# Substitutions in a minibinder against an Mce-associated membrane protein

The target was an Mce-associated membrane protein from Nocardioides marmoriginsengisoli.

Target sequence: MVLVVGSVLSGVAIYRHSHLTDEPLSFSNSGAYVPDAEDASKVKAVAEQYALRMDNLDSADISGYVKRVGELLTTKYRTDFVKVEPLLVAAYAKEKFTTQGFVRATGIVTEDADSATVLVVHDKVKTPTTGQPEATAYRWTVELRKVDGDWLVDNFDDPDDNPEGS

Starting binder sequence: QIVFTEDQRRILRLLLRMFRHIMGSSPDVSSDDEDEAIEILYELFRYYFSDFNDDDGDDDGDDGREIIRELFERLMRLLRRQ

Predicted structure:
Amino acid sequence: MVLVVGSVLSGVAIYRHSHLTDEPLSFSNSGAYVPDAEDASKVKAVAEQYALRMDNLDSADISGYVKRVGELLTTKYRTDFVKVEPLLVAAYAKEKFTTQGFVRATGIVTEDADSATVLVVHDKVKTPTTGQPEATAYRWTVELRKVDGDWLVDNFDDPDDNPEGS
Amino acid sequence: QIVFTEDQRRILRLLLRMFRHIMGSSPDVSSDDEDEAIEILYELFRYYFSDFNDDDGDDDGDDGREIIRELFERLMRLLRRQ
Repeated sequence: MVLVVGSVLSGVAIYRHSHLTDEPLSFSNSGAYVPDAEDASKVKAVAEQYALRMDNLDSADISGYVKRVGELLTTKYRTDFVKVEPLLVAAYAKEKFTTQGFVRATGIVTEDADSATVLVVHDKVKTPTTGQPEATAYRWTVELRKVDGDWLVDNFDDPDDNPEGS
Repeated sequence: QIVFTEDQRRILRLLLRMFRHIMGSSPDVSSDDEDEAIEILYELFRYYFSDFNDDDGDDDGDDGREIIRELFERLMRLLRRQ
């Protein structure tokens, strides 16, 4: 589609314009950040994998689920996240089901040298042992940080939850 | 009478979002029910981590398991799983 090609070309034009601007202090400052197409691609890929791993659960293998999601997380987030495992095991001790995720789109909301926020639109299909599969649509913001050269997930949010309270 | 630090509140909201996501809970859970769910998660969280200081060896572990089970059953009923 023309839209996809236009997005790539716009990215190249922005990069070249950043190197040719008449604002020399911006280029000489250590705080100036020029988006790198490789970093943007990595950031979206990690956010996509986070949504997929959060959506892909076999209730018979909770510890595998926690491990697979945890591999994408900062140390701070992982420390909190793994505390959920015994709660999930207790909650699902008598229930058998699987869920599977599908990502429809990702988009960078913000990005700088060591942090990023990505919007992920995804669907989750829950398949119970009895009854019909059910699909639910989600729109998450996923917050990432760059730690030792790696982009890791540090938080997520569902902006539909409560727009007033924050 | 539960008083949360800001870090505790953030963590408890995160855990609740994960639970609701994984469970597929009803979209009509009220804000009062959500606040109660967070308090139940806090009590469960304290229970899982407070046990480690007590080595006296009486049947406290069995009592703790019943309390944890009751809290989980109450949480599931509150979120109307299922």

All structures and binding effects described here were inferred by computation, and none was observed experimentally.

## Helical contacts across the interface

Binder substitution M76->L, in helix 3, left predicted binding essentially unchanged. Neither side chain touched the target consistently, and the starting design remained the current lead.

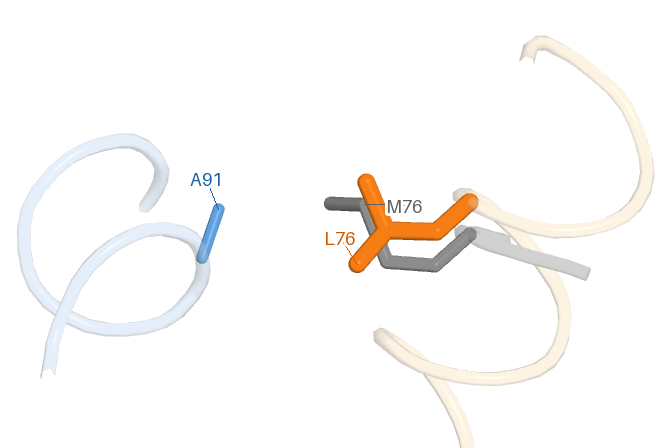
M76->L near target A91, with the old side chain in gray, the new one in orange and target residues in blue. Dashes in these pictures mark polar contacts in a single prediction; the text follows the consensus of the predictions, so the two can differ.

The R17->L + F45->I mutant was about as likely to bind, by the model, and was not kept. In helix 1, leucine retained contact with target F156 but lost arginine's hydrogen bond to that backbone and its salt bridge to target D157. In helix 2, position 45 left target K83. New hydrophobic contacts in the shifted pose may have compensated.

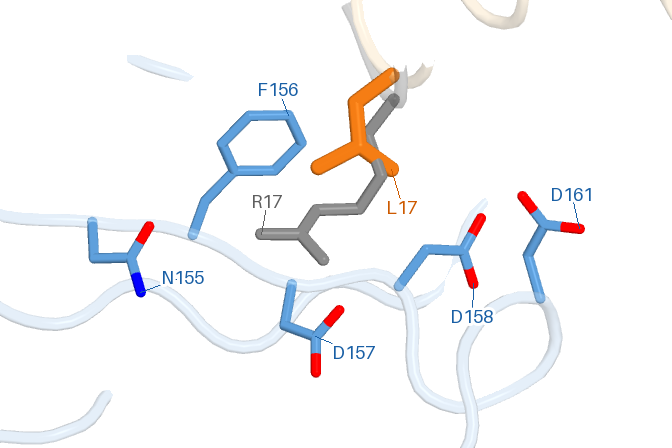
R17->L beside target N155, F156, D157 and D158.

L14->I + F19->L + L44->I was predicted to bind better and became the current lead. In helix 1, position 14 went from touching target Y77 and F156 to lying against Y77, D80, F81 and V84. Position 19 traded target L87 for Y92 while keeping L88, and I44 in helix 2 only grazed L87. Compact aliphatic side chains may have seated helix 1 more closely, although no single substitution could be credited.

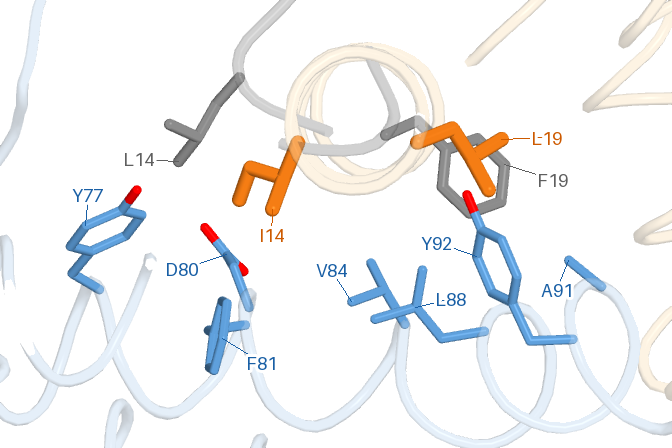
L14->I and F19->L with target Y77, D80, F81, V84, L88 and Y92.

F45->M made no appreciable difference to the modelled interface and was dropped. Methionine reached target K83, where phenylalanine had only brushed L87, but the pose moved and binder I14 lost target D80 and V84.

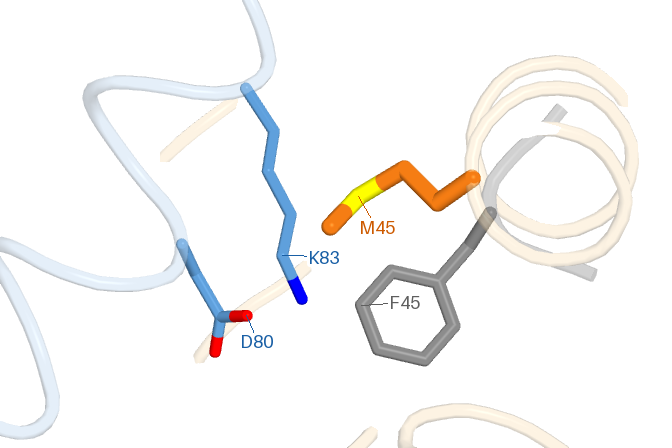
F45->M near target D80 and K83, with the old binder superposed on the new pose.

## The end of helix 1 and its flanks

With H21->T + G24->K, the modelled interface deteriorated, and the current lead stood. Binder H21 had nestled among target M54, K124, Y138 and W140, hydrogen bonding to D55, Y138 and the backbones of M54 and K124. The shorter threonine scarcely reached this pocket. The adjoining binder loop also lost G24's backbone hydrogen bond to target T136, so either substitution could have contributed.

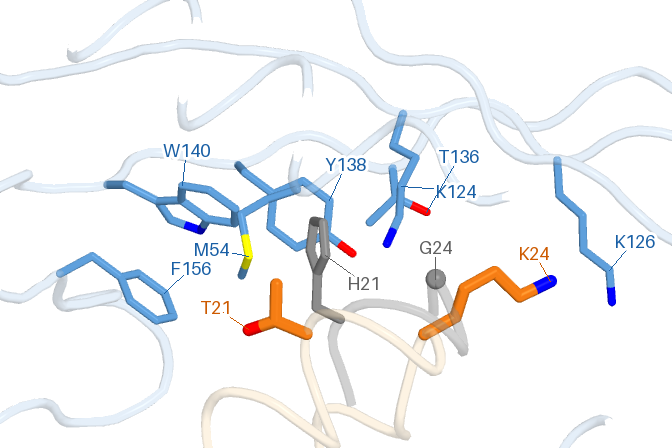
H21->T and G24->K with target M54, K124, T136, Y138 and W140.

I11->V + R20->M, both in helix 1, was predicted to bind about as well and was not retained. Valine preserved the contacts with target D80 and K83. Methionine gave up arginine's salt bridge to target D161, suggesting that this pairing mattered little.

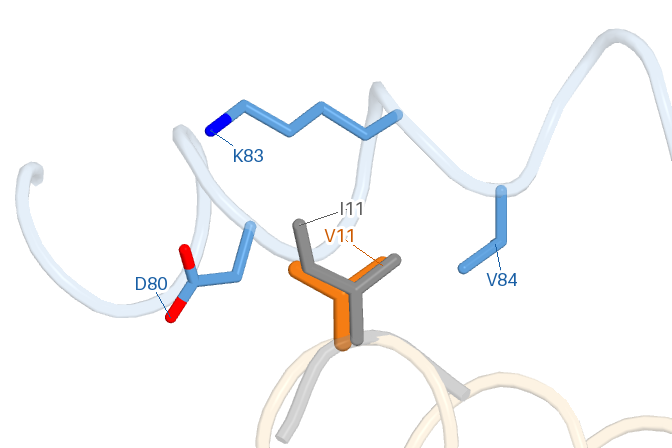
I11->V beside target D80, K83 and V84.

D28->P, in the loop after helix 1, made the binder more likely to bind, by the model, and was carried forward. Aspartate had made no lasting contact, and proline only skimmed target D160, D161, N162 and E164. Removing a negative charge near this acidic stretch, or stiffening the loop, may have helped. The pose also shifted, pairing binder D7 with target K76 and binder R10 with target D154 instead of D80.

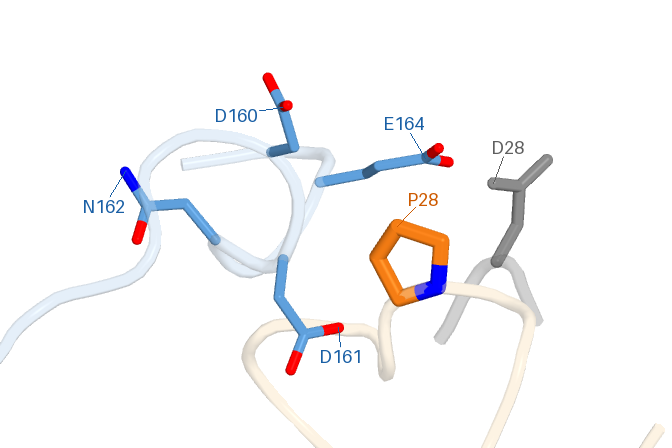
D28->P near target D160, D161, N162 and E164.

The I22->F mutant was predicted to bind worse and was discarded. Phenylalanine touched the same target residues, Y65, L88 and Y92, and added a backbone hydrogen bond to Y92. These contacts did not explain the decline, but the ring may have fitted the site less well than isoleucine.

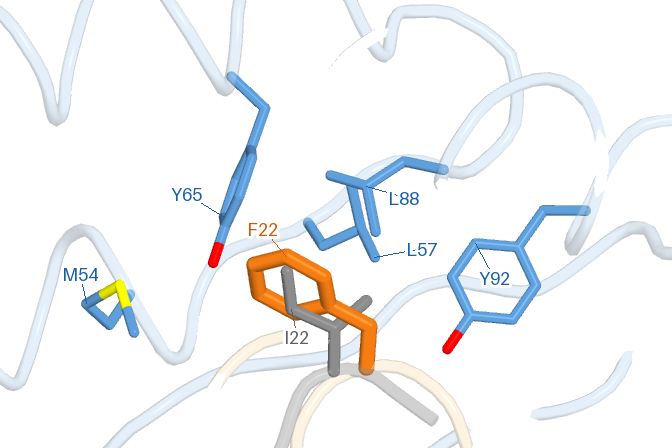
I22->F among target M54, L57, Y65, L88 and Y92.

For L19->W + I22->L, the modelled interface deteriorated sharply, and neither substitution was kept. Binder L19 had rested against target V84 and L88, whereas the much larger tryptophan made only glancing contact with L87, L88 and A91. Leucine at 22 kept target Y65 and L88 but exchanged packing against Y92 for a backbone hydrogen bond. Both salt bridges gained with P28 disappeared, consistent with a poorly seated helix.

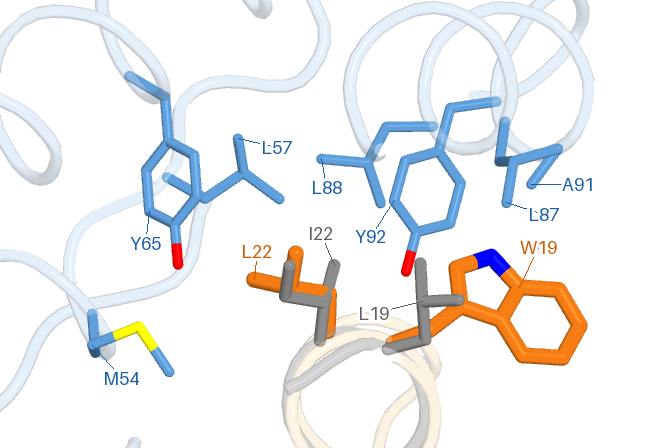
L19->W and I22->L with target Y65, L87, L88, A91 and Y92.

H21->M + F49->E was less likely to bind, by the model, and was set aside. Methionine still reached target Y138 and W140, but its side chain could not reproduce histidine's hydrogen bond to D55. In helix 2, glutamate lost phenylalanine's contact with target K83. As with threonine, the result suggested that the pocket preferred a polar ring, without isolating that effect.

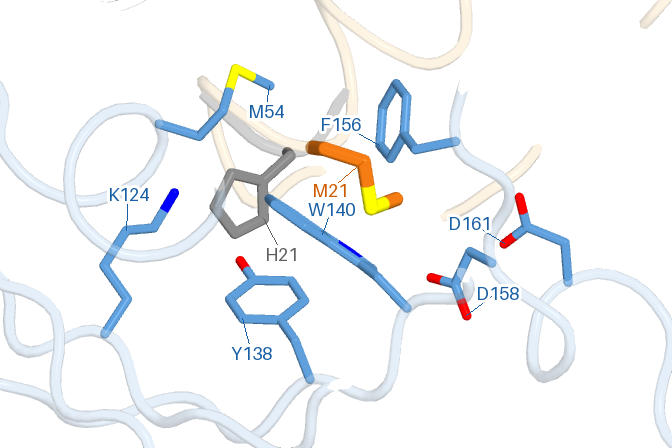
H21->M with target M54, K124, Y138, W140 and F156.

## The target surface from K76 to E95 and the loop around F156

D7->E, near the start of helix 1, left the design predicted to bind no better and no worse, so aspartate stayed. The longer side chain swapped a salt bridge with target K76 for one with K83, while approaching the like-charged D80. The pose shifted, and the alternative pairings appeared roughly equivalent.

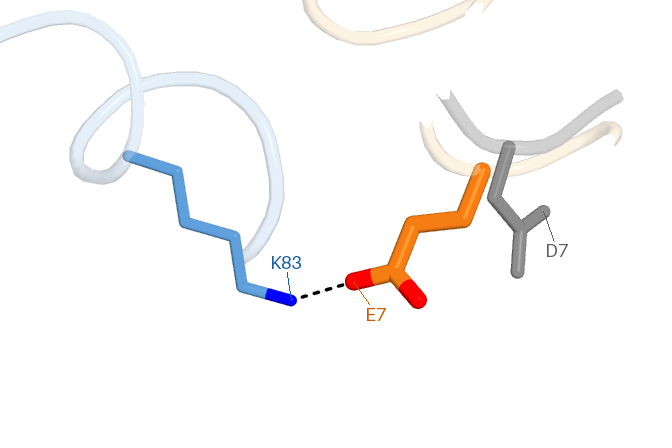
D7->E near target K83, with the old binder superposed on the new pose.

The modelled interface improved with M23->E + F72->L, which became the current lead. At the end of helix 1, methionine had offered only a backbone hydrogen bond to target Y92. Glutamate lay against Y92, hydrogen bonded to it and formed a salt bridge with target K126. In helix 3, leucine preserved phenylalanine's contacts with target L87, A90 and A91. The new charge pair was a plausible cause, although both substitutions came together and the pose moved.

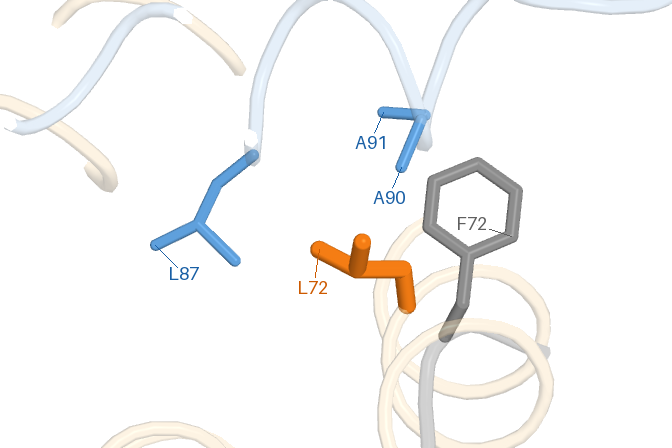
F72->L against target L87, A90 and A91, with the old binder superposed on the new pose.

R69->F + L72->V, both in helix 3, was predicted to bind worse and was not adopted. Phenylalanine reached target A90, where arginine had lacked a consistent partner, but the shorter valine lost target L87. That loss may have outweighed the added contact.

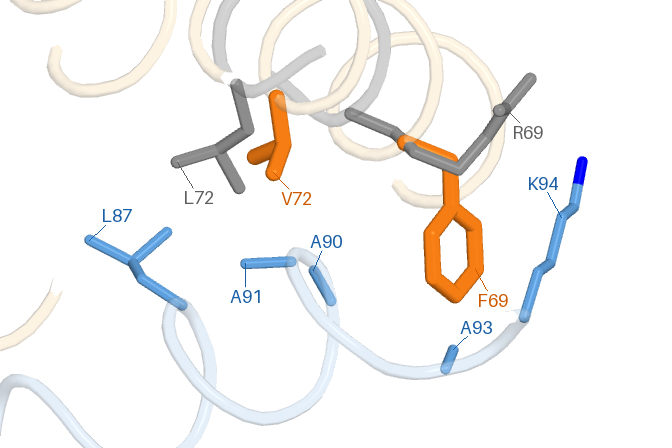
R69->F and L72->V with target L87, A90, A91 and K94.

The R17->L + F45->Y + R80->S mutant was less likely to bind, by the model, and the current lead was kept. All three positions disengaged. Binder R17 had hydrogen bonded to target Y50 and the backbones of N155 and F156, binder F45 had touched target L87, and binder R80 in helix 3 had formed a salt bridge with target E95. The earlier tolerance of R17->L hinted at the other substitutions, though it had been tested in a different background.

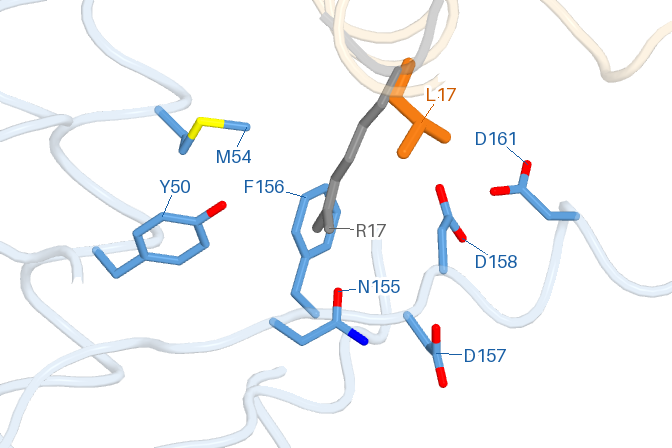
R17->L beside target Y50, N155, F156 and D157.

Q8->M + M76->L was predicted to bind better and was carried forward. Position 8 in helix 1 had no persistent target contact in either form. Leucine at 76 added target A91 to methionine's contact with Y92, and binder Y48 gained target P86. M76->L alone had been neutral when that position lacked contact, so it may have helped only once helix 3 met the target there. An indirect effect of M8 could not be excluded.

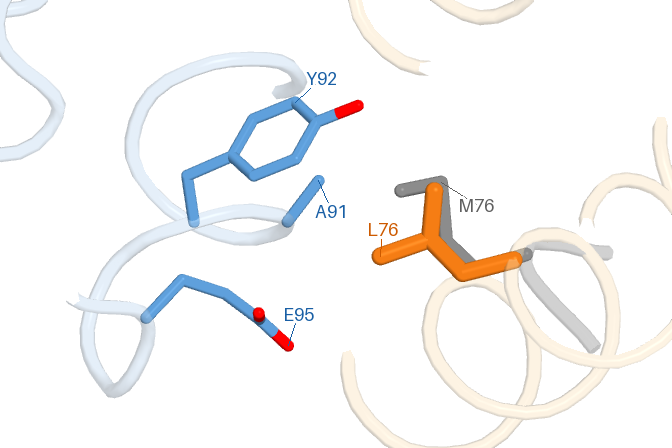
M76->L with target A91, Y92 and E95.

F52->L, in the loop after helix 2, left the modelled interface much as it was and was not kept. Neither residue engaged the target.

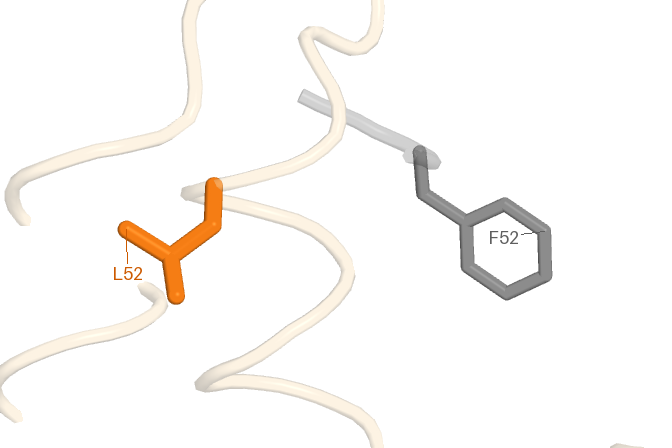
F52->L, with the old binder superposed on the new pose and no target residue close enough to be drawn.

R17->K had no clear effect on predicted binding, so arginine remained. In this background arginine only grazed target N155, D157 and D158, whereas lysine hydrogen bonded to N155 and the F156 backbone. The extra bonds brought no evident benefit.

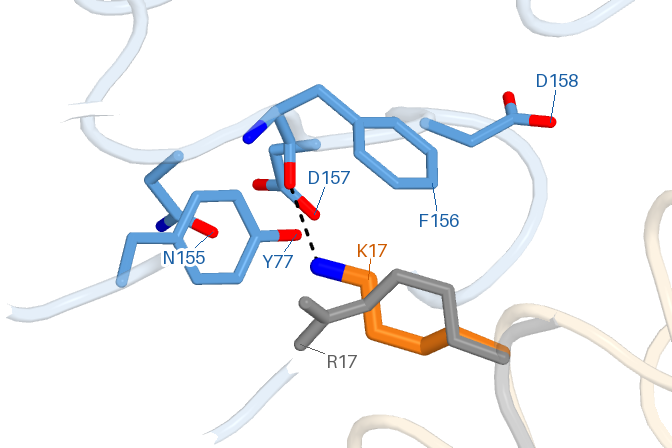
R17->K beside target N155, F156, D157 and D158.

With I11->L + L72->A, the modelled interface deteriorated, and the mutant was dropped. Leucine at 11 traded target K83 for Y77, while alanine at 72 kept only target A90. The pose shifted, and binder I14 lost target D80 and F81. As with valine, position 72 seemed too short to reach L87, although L11 may also have contributed.

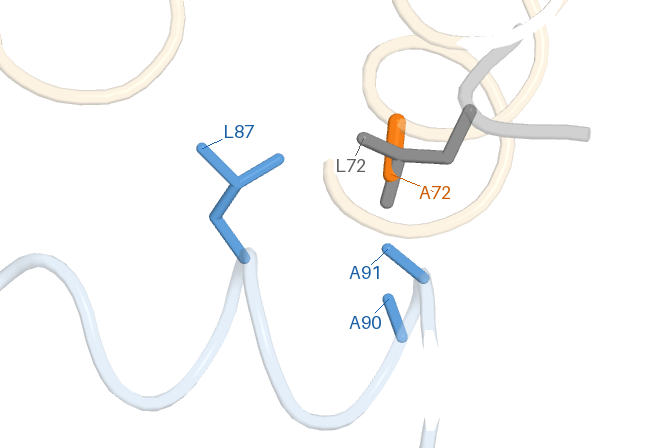
L72->A facing target L87, A90 and A91.

## The resulting complex

The best design was the lead obtained with Q8->M + M76->L. It carried Q8->M + L14->I + F19->L + M23->E + D28->P + L44->I + F72->L + M76->L and was predicted to bind far better than the starting design, with a confidently modelled interface.

Final binder sequence: QIVFTEDMRRILRILLRMLRHIEGSSPPVSSDDEDEAIEILYEIFRYYFSDFNDDDGDDDGDDGREIIRELLERLLRLLRRQ

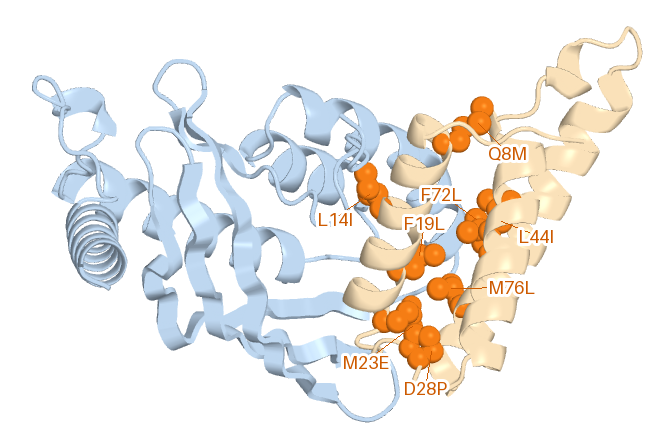
The final complex, with the target in pale blue, the binder in pale orange and side chains that differ from the start as orange spheres.

## What the target favored

The predictions favored a hydrophobic stripe on binder helix 1, formed by I11, I14, L15, M18, L19 and I22, against a target surface including Y77, F81, V84, L88 and Y92. Medium-sized aliphatic side chains suited it. Phenylalanine at 22 was disfavored, as was tryptophan at 19 combined with leucine at 22. Binder H21 supplied a hydrogen-bonding ring for the pocket of target M54, D55, K124, Y138 and W140, and both mutants that replaced it were predicted to bind worse.

Binder Y48, L72 and L76 covered target P86, L87, A90, A91 and Y92. Position 72 appeared to need at least leucine's reach, making valine and alanine substitutions to avoid. At the edges, the favored design paired binder E23 with target K126 and binder R80 with target E95, and placed proline rather than aspartate at 28, near an acidic target stretch. Binder positions 7, 17, 20, 45 and 52 each tolerated some change without a predicted gain.